The surface this antibody Fv covers on its target, a cytoplasmic protein from Bacillus, is built from helix, strand and loop. It is rich in acidic side chains, with hydrophobic residues set among them.

Target sequence: MNFKDYKVCHIYGQQMWHDQAIIIGNKEGLEQLRDMIDLALNENQSEDVFFPVDFEGYTLKIMCVEDDDKLEHLSLPYYDENYYTKSDDEISPENILKKST

Starting design: VH: DVQLQESGPSLVKPSQTLSLTCSVTGDSIEPGVWSWIRKFPGNRLEYMGYVLAGDETKYNPSLKSRISITRDTSKNQYYLDLNSVTTEDTATYYCANFFLDYWGQGTLVTVSA VL: DIVLTQSPATLSVTPGNSVSLSCRASQSVFKNLHWYQQKSHESPRLLIKYADKLESGIPSRFRGRGRGTRFRLSINSVETEDFGMYFCQQSLKAIRTFGGGTKLEIK

The two are predicted to dock like this:
Amino acid sequence: MNFKDYKVCHIYGQQMWHDQAIIIGNKEGLEQLRDMIDLALNENQSEDVFFPVDFEGYTLKIMCVEDDDKLEHLSLPYYDENYYTKSDDEISPENILKKST
Amino acid sequence: DVQLQESGPSLVKPSQTLSLTCSVTGDSIEPGVWSWIRKFPGNRLEYMGYVLAGDETKYNPSLKSRISITRDTSKNQYYLDLNSVTTEDTATYYCANFFLDYWGQGTLVTVSA
Amino acid sequence: DIVLTQSPATLSVTPGNSVSLSCRASQSVFKNLHWYQQKSHESPRLLIKYADKLESGIPSRFRGRGRGTRFRLSINSVETEDFGMYFCQQSLKAIRTFGGGTKLEIK
């Protein structure tokens, strides 16, 4: 199988406190990720479809949040099984760029 | 080889819904990302949107809430519905894969009273 | 939206001569820029992907160059089969956009 024309990228997220997060892709996939990061830095967000090796495409969203108050309340990407405390002010990833109201 | 073929009516009246089918052969549509594009008189191309697994969609904002792209993996087909058409929607409609290297032959749809 | 501006709108050429077509993007698309040919009554055909990669089955007289906001498609020694429309297309944003096209016609 020739992956050279496909932007292959796997993203393995952190699950537990201090777990590794791992990104593995071919050159074309990592170049797409770089270009999308640059776009998000300029326009606050970017979104496109990425492909794992089985070609089951998935949407990747990258969001640049410049509001420190929103970042302070962003939900953590992992659980700390010893100290799980949910704040009333917690903002989920899908809501981080939405306006308050 | 992957092949795409558009089908549907060639004439639609204003205010009606334009509905097209893309039949895909040579590969399953289940894992892929599938697009609709149209070409207006005067050779302007417009990317309309796509659908992928889980029926997730992304649409050109220029089409607002008028557009719907759906799929039926059991028939290996995906569909375009464009609501409330006007004569400005007269175009040749293409289905294509996500990478835009495989295109259907195109179908001319004329919107006229 | 990323606007792609192609120039010239029409290019008249005698077969055997070489031509160059321009595509300018309203913002950097890096190398996420592709070139298509469309002849009358045919579907678009991909020629060049990612600015400078020749698609399989496309003659080597076609060459793409550029990055960022400025791109060119060159055709060395134009053949009669090359006449038709040429479009650039960006893939940086999920909603792709196309240039307005350059018509290549016989002089």
């Amino acid at each position: 199988m020739n992956f050279k024309d496909y932007k292959v990228c796997h993203i393995y997220g952190q699950q537990m406190w201090h777990d590794q997060a791992i990104i593995i892709g071919n050159k074309e996939g990592l170049e797409q990720l770089r270009d999308m990061i640059d776009l998000a830095l300029n326009e606050n967000q970017s979104e496109d479809v990425f492909f794992p090796v089985d070609f089951e495409g998935y949407t990747l969203k990258i969001m640049c949040v410049e509001d420190d108050d929103k970042l302070e309340h962003l939900s953590l990407p992992y659980y700390d099984e010893n100290y799980y405390t949910k704040s009333d002010d917690e903002i989920s990833p899908e809501n981080i760029l939405k306006k308050s109201t | 080889d992957v092949q795409l073929q558009e089908s549907g009516p060639s004439l639609v009246k204003p205010s009606q819904t334009l509905s097209l089918t893309c039949s895909v052969t040579g590969d399953s549509i289940e894992p892929g990302v599938w697009s609709w594009i149209r070409k207006f008189p005067g050779n302007r191309l417009e990317y309309m949107g796509y659908v992928l697994a889980g029926d997730e969609t992304k649409y050109n904002p220029s089409l607002k809430s008028r557009i719907s792209i759906t799929r039926d993996t059991s028939k290996n087909q995906y569909y375009l519905d464009l609501n409330s058409v006007t004569t400005e929607d007269t175009a040749t409609y293409y289905c294509a894969n996500f990478f835009l290297d495989y295109w259907g032959q195109g179908t001319l749809v004329t919107v006229s009273a | 939206d990323i606007v792609l501006t192609q120039s010239p709108a029409t290019l008249s050429v005698t077969p055997g001569n070489s031509v160059s077509l321009s595509c300018r993007a309203s913002q950097s698309v890096f190398k996420n820029l592709h070139w298509y040919q469309q002849k009358s009554h045919e579907s678009p055909r991909l020629l060049i992907k990612y600015a400078d990669k020749l698609e399989s089955g496309i003659p080597s007289r076609f060459r793409g160059r550029g990055r960022g906001t400025r791109f060119r498609l060159s055709i060395n020694s134009v053949e009669t089969e090359d006449f038709g429309m040429y479009f650039c297309q960006q893939s940086l944003k999920a909603i792709r956009t196309f240039g307005g096209g350059t018509k290549l016609e016989i002089k």

Every complex described here is a computed model, and every binding outcome is a prediction rather than a measurement. Binder residues carry H: for the heavy chain or L: for the light chain, and target residues have no prefix. Numbering is sequential along each chain, not by an antibody scheme. Each mutant is built on the best design so far, called the template.

## Mutant 1

With L:F30Y and L:A94R, predicted binding to the target is about level with the template's. In CDR-L1, tyrosine lies against the target's helical D35 and D38, as phenylalanine does. In CDR-L3, arginine keeps alanine's contact with D48 and adds a salt bridge to E47. However, H:K58 loses its own bridge to E47, and L:N32 its hydrogen bond to K7, so gains and losses may cancel. The template stays.

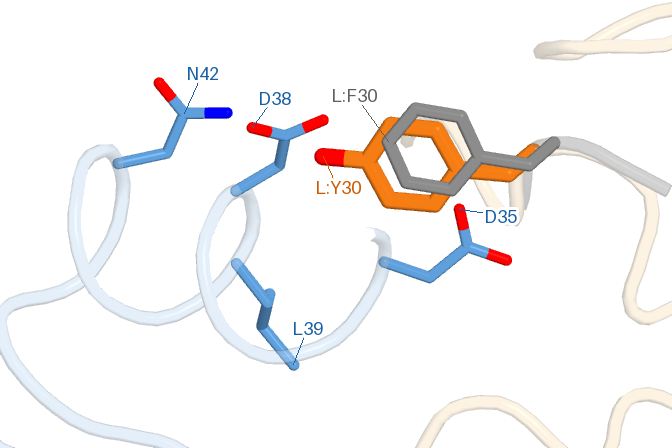
L:F30Y beside D35, D38, L39 and N42, with the old side chain gray, the new one orange and target residues blue. Throughout, dashed lines are the polar contacts of just the one model drawn; the text goes by what most predictions agree on, which may be fewer bonds.

## Mutant 2

H:E30D, L:F30R and L:A94G together are predicted to be unfavorable for binding. The mutant finds no reliable placement, so only the old contacts offer clues. H:E30 merely grazes the target's E56, whereas L:F30 covers D35 and D38 and L:A94 meets D48. Losing that light-chain packing may outweigh any attraction between arginine and the acidic helix.

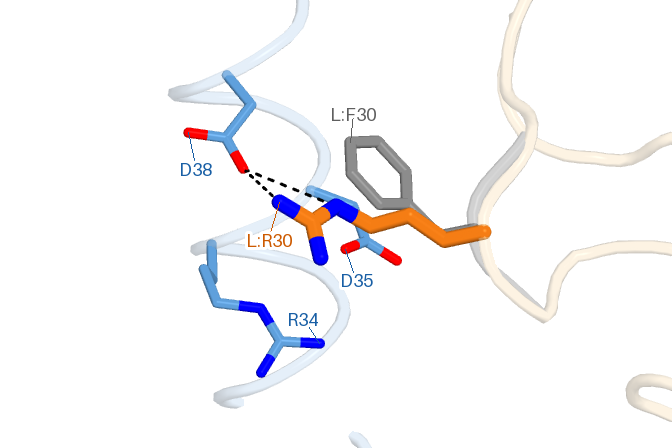
L:F30R with target residues R34, D35 and D38.

## Mutant 3

When H:L52F with H:E56L is set against the template, the predicted advantage goes to the template. In CDR-H2, H:L52 rests on V49, while H:E56 hydrogen-bonds to T59 but sits near the like-charged E47. Leucine would remove both the repulsion and the bond, and phenylalanine may crowd V49, though the modeled complex is too uncertain to tell.

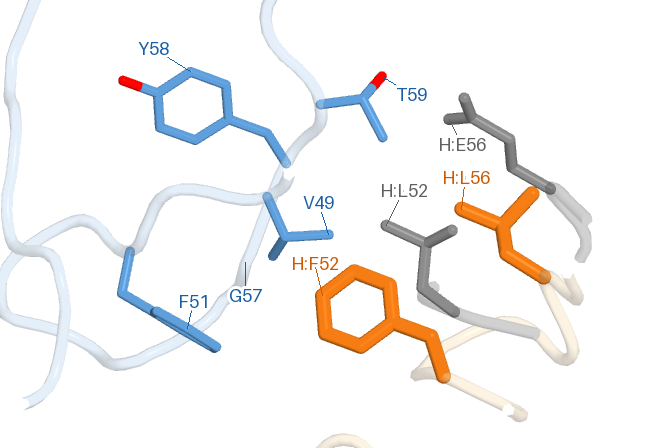
H:L52F and H:E56L with target residues V49, F51, G57, Y58 and T59.

## Mutant 4

Our model suggests that combining L:F30N, L:L92F and L:K93R hinders recognition of the target. The original residues all face the helix: L:F30 at D35 and D38, L:L92 at D35 and L39, and L:K93 along L39 with a salt bridge to E43. Reshaping them together may spoil the fit, but no dependable structure shows the new contacts.

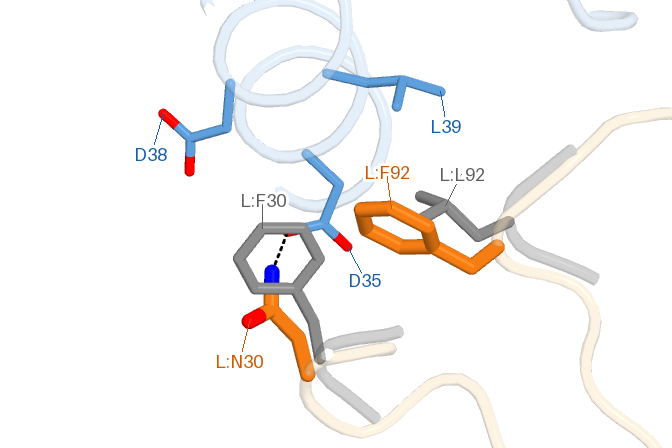
L:L92F and L:F30N with target residues D35, D38 and L39.

## Mutant 5

According to the structural model, L:F30Y with L:S91R leaves binding essentially unaffected. Tyrosine preserves the ring's contacts and adds a hydrogen bond to D38. Arginine, like the serine before it, only brushes D48 and forms no salt bridge. An extra hydrogen bond need not pay, since polar groups must shed water to make one. Neither replacement is kept.

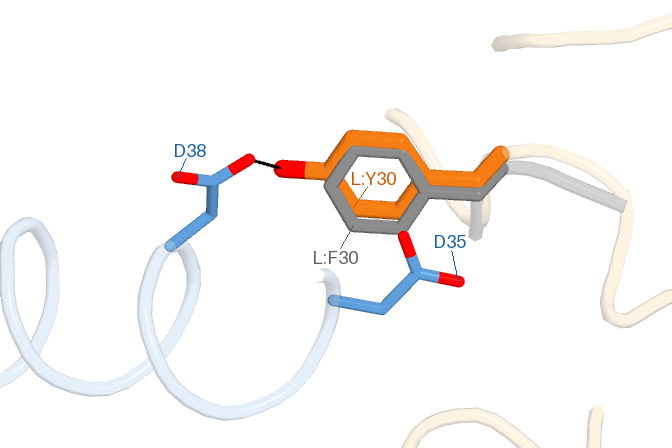
L:F30Y with target residues D35 and D38.

## Mutant 6

For H:E56D, H:F99A and L:L92S, the computed result is a loss of binding relative to the template. Each shortens a contacting side chain: H:E56 reaches T59, H:F99 in CDR-H3 lies against Y6 and F51, and L:L92 covers D35 and L39. Lost hydrophobic surface is a plausible cause, although the new arrangement is unresolved.

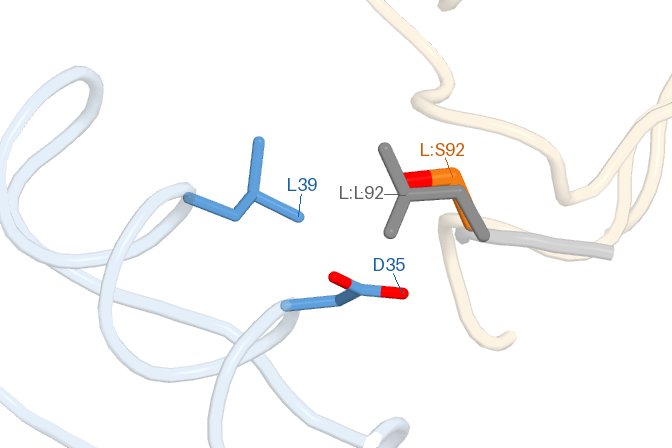
L:L92S with target residues D35 and L39.

## Mutant 7

H:F98S with L:F30L is expected to be unfavorable for binding. H:F98 in CDR-H3 sits on V49 and F51, a nonpolar patch that a small, polar serine is poorly suited to cover. Leucine meanwhile removes the flat ring over D35 and D38. The mutant cannot be placed with confidence, and either change could be responsible.

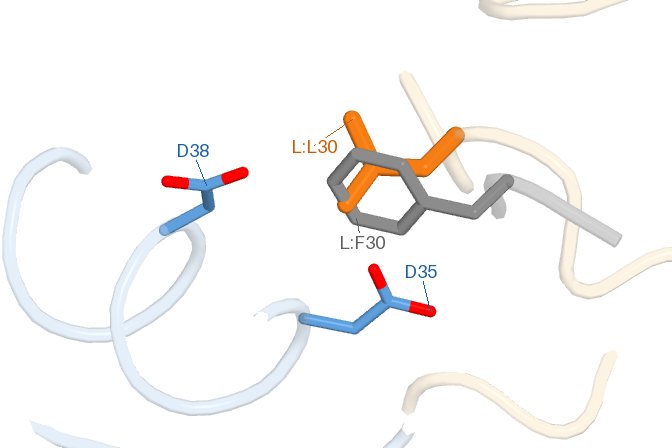
L:F30L with target residues D35 and D38.

## Mutant 8

Comparing L:K49Y plus L:Y50D with the template, predicted binding favors the mutant. Framework position L:49 trades a salt bridge with D5 for tyrosine packing against K4. Next door in CDR-L2, aspartate forms a salt bridge with K7, which the old tyrosine only leans on, while L:N32 loses its hydrogen bond to K7. A ring and a negative charge in this order may suit these lysines better. Both replacements enter the template.

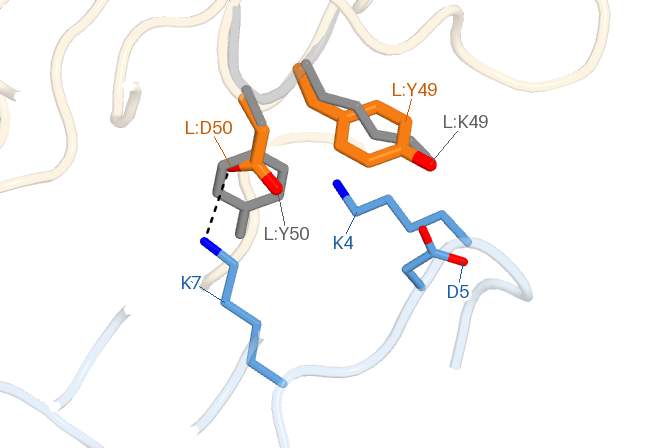
L:K49Y and L:Y50D with target residues K4, D5 and K7.

## Mutant 9

Our model suggests that H:E56S with L:L92Y severely hinders recognition. Serine may be too short to keep glutamate's hydrogen bond to T59, and tyrosine too bulky for leucine's place against the helix. No trustworthy complex emerges to test either idea.

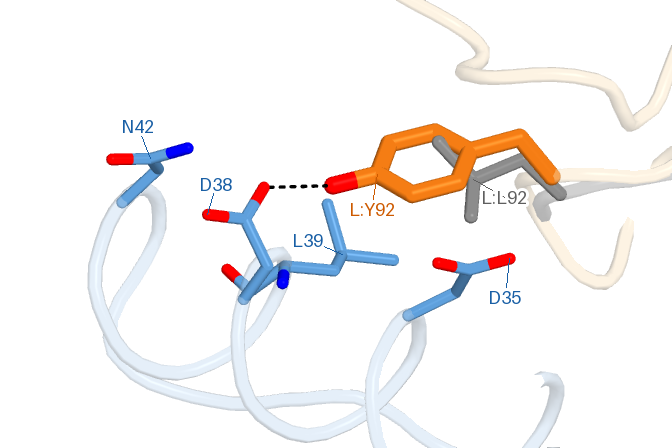
L:L92Y with target residues D35, D38, L39 and N42.

## Mutant 10

According to the structural model, H:Y50I with L:A94F increases binding. In CDR-H2, isoleucine gives up most of tyrosine's contact with V49, while phenylalanine offers D48 a broader surface than alanine does. Elsewhere, H:P31 gains contact with F55, H:V33 leaves V49, and H:E56 is no longer close to E47. Shrinking one side chain while enlarging another may let the Fv settle more comfortably. Both are carried forward.

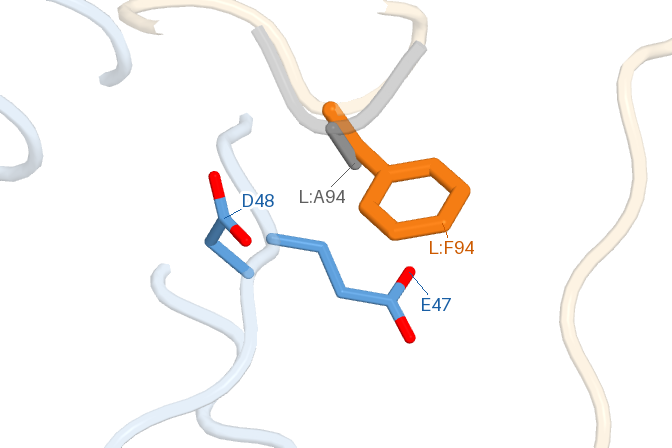
L:A94F with target residues E47 and D48.

## Mutant 11

For H:F99Y, H:D101V and L:F30Y, the predicted result is a gain in binding over the template. Where H:F99 now engages only F51, tyrosine reaches F3 and Y6 too. H:D101 has no stable partner, but valine meets the nonpolar M1. L:Y30 adds a hydrogen bond to D38.

Around them, H:D27 forms a salt bridge with K4, H:Y102 meets F3 and L:Y49 meets M1, while H:L52 leaves V49 and L:D50 loses its bridge to K7. Since earlier mutants with L:F30Y only tie, the fuller hold on the target's N-terminus is the likelier explanation, though no replacement is isolated. All three join the template.

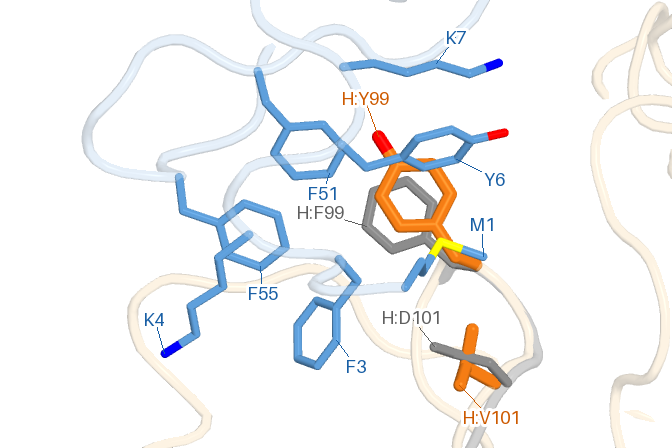
H:F99Y and H:D101V with target residues M1, F3, K4, Y6, K7, F51 and F55.

## Mutant 12

H:E30Y with H:P31Y is predicted to be strongly unfavorable for binding. In CDR-H1, H:Y30 removes a like-charge pairing with the target's E56 but scarcely reaches it, and H:Y31 keeps proline's contacts with F55 and E56. Despite new hydrogen bonds to the backbone of F55 and K7, H:D27 loses K4 and H:Y99 loses F3. Proline's rigidity may help hold the loop in a shape that supports those contacts.

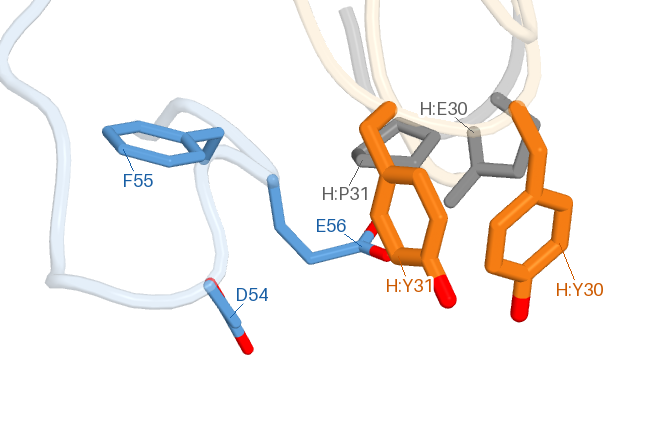
H:P31Y and H:E30Y with target residues D54, F55 and E56.

## Mutant 13

With H:G32A, L:K53R and L:R96A set against the template, the computed advantage lies heavily with the template. H:A32 only skims F55, as glycine does. L:R53 keeps the salt bridge to E28 and gains Y6, but approaches the like-charged K27. L:A96 abandons the salt bridge to D48. That loss, along with the broken bridge from H:D27 to K4, may outweigh the restored pairing of L:D50 with K7.

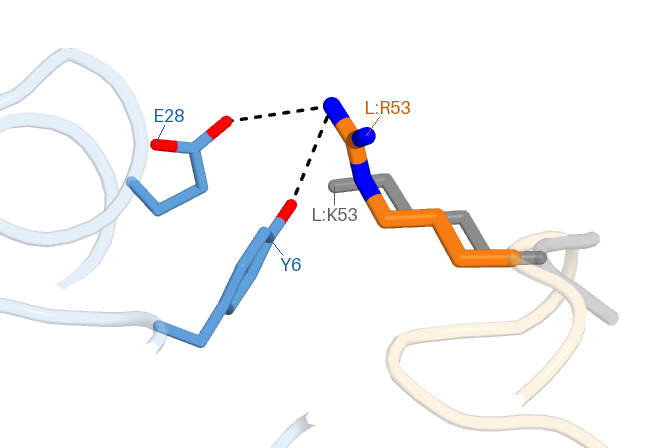
L:K53R with target residues Y6 and E28.

## Mutant 14

Our model suggests that L:D50V with L:F94Y greatly hinders recognition. In the template, L:D50 touches and hydrogen-bonds to Y6, whereas valine makes no lasting contact. L:F94 rests on D48, but tyrosine hardly reaches it or E47, perhaps because its hydroxyl fits poorly there. The contacts of H:D27 with K4 and H:Y99 with F3 disappear again.

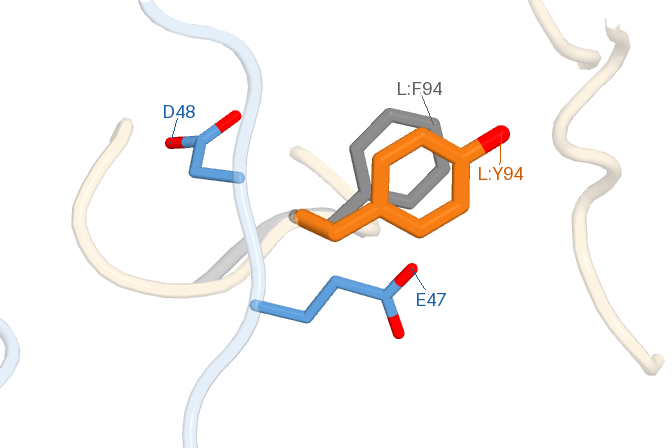
L:F94Y with target residues E47 and D48.

## Mutant 15

According to the structural model, H:K58Y with L:L92F sharply decreases binding. Tyrosine lies against E47 and T59 and hydrogen-bonds to both, and phenylalanine adds L39 to leucine's contact with D35. These local gains do not explain the result. The cost may lie in losing lysine's salt bridge to E47, or farther away, where H:D27 releases K4 and both H:Y99 and H:Y102 release F3.

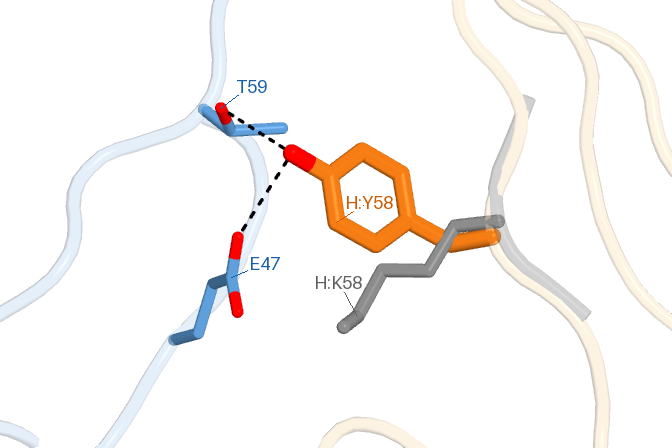
H:K58Y with target residues E47 and T59.

## Mutant 16

For H:P31G, H:F98P and L:Y49K, the predicted result is a large loss of binding. Glycine retains only a trace of proline's hold on F55 and E56. H:P98 meets Y6 instead of V49 and F51, and L:K49 loses tyrosine's contacts with M1 and Y6. Other residues take up V49, but the links from H:D27 to K4 and H:Y99 to F3 break. Lost aromatic packing and altered loop shapes probably both contribute.

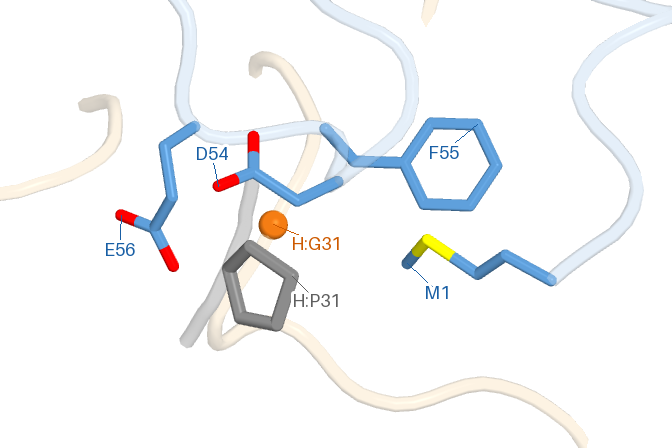
H:P31G with target residues M1, D54, F55 and E56.

## The resulting design

Mutant 11 is the best overall, carrying H:Y50I, H:F99Y, H:D101V, L:F30Y, L:K49Y, L:Y50D and L:A94F. It is predicted to bind far better than the starting design, and its interface is modeled with confidence.

Final design: VH: DVQLQESGPSLVKPSQTLSLTCSVTGDSIEPGVWSWIRKFPGNRLEYMGIVLAGDETKYNPSLKSRISITRDTSKNQYYLDLNSVTTEDTATYYCANFYLVYWGQGTLVTVSA VL: DIVLTQSPATLSVTPGNSVSLSCRASQSVYKNLHWYQQKSHESPRLLIYDADKLESGIPSRFRGRGRGTRFRLSINSVETEDFGMYFCQQSLKFIRTFGGGTKLEIK

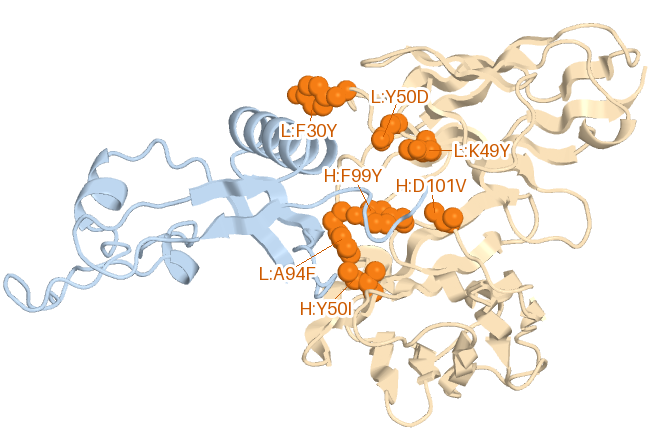
The whole final complex, with the target pale blue, the binder pale orange and side chains that differ from the start as orange spheres.

## What this target wants

The predictions favor an aromatic, hydrophobic CDR-H3: H:F98 on V49 and F51, H:Y99 among F3, Y6 and F51, H:V101 on M1 and H:Y102 on F3. A ring at L:49 and a small polar aspartate at L:50 extend this hold on the N-terminal segment.

On the acidic surface, they favor positive charges with definite partners: H:K58 with E47, L:K53 with E28, L:K93 with E43 and L:R96 with D48. Packing appears to matter there too, with tyrosine or phenylalanine at L:30, leucine at L:92, and phenylalanine at L:94 alongside isoleucine at H:50.

They disfavor stripping rings from CDR-H3 or L:30, resizing L:L92, and replacing H:P31 or H:E56, and no mutant with an added arginine comes out ahead. Because the replacements come in groups, these preferences are inferences. Distant contacts deserve attention as well: every mutant of the best design loses the bridge from H:D27 to K4, and most loosen their hold on F3. The predictions favor preserving that N-terminal grip over adding contacts elsewhere.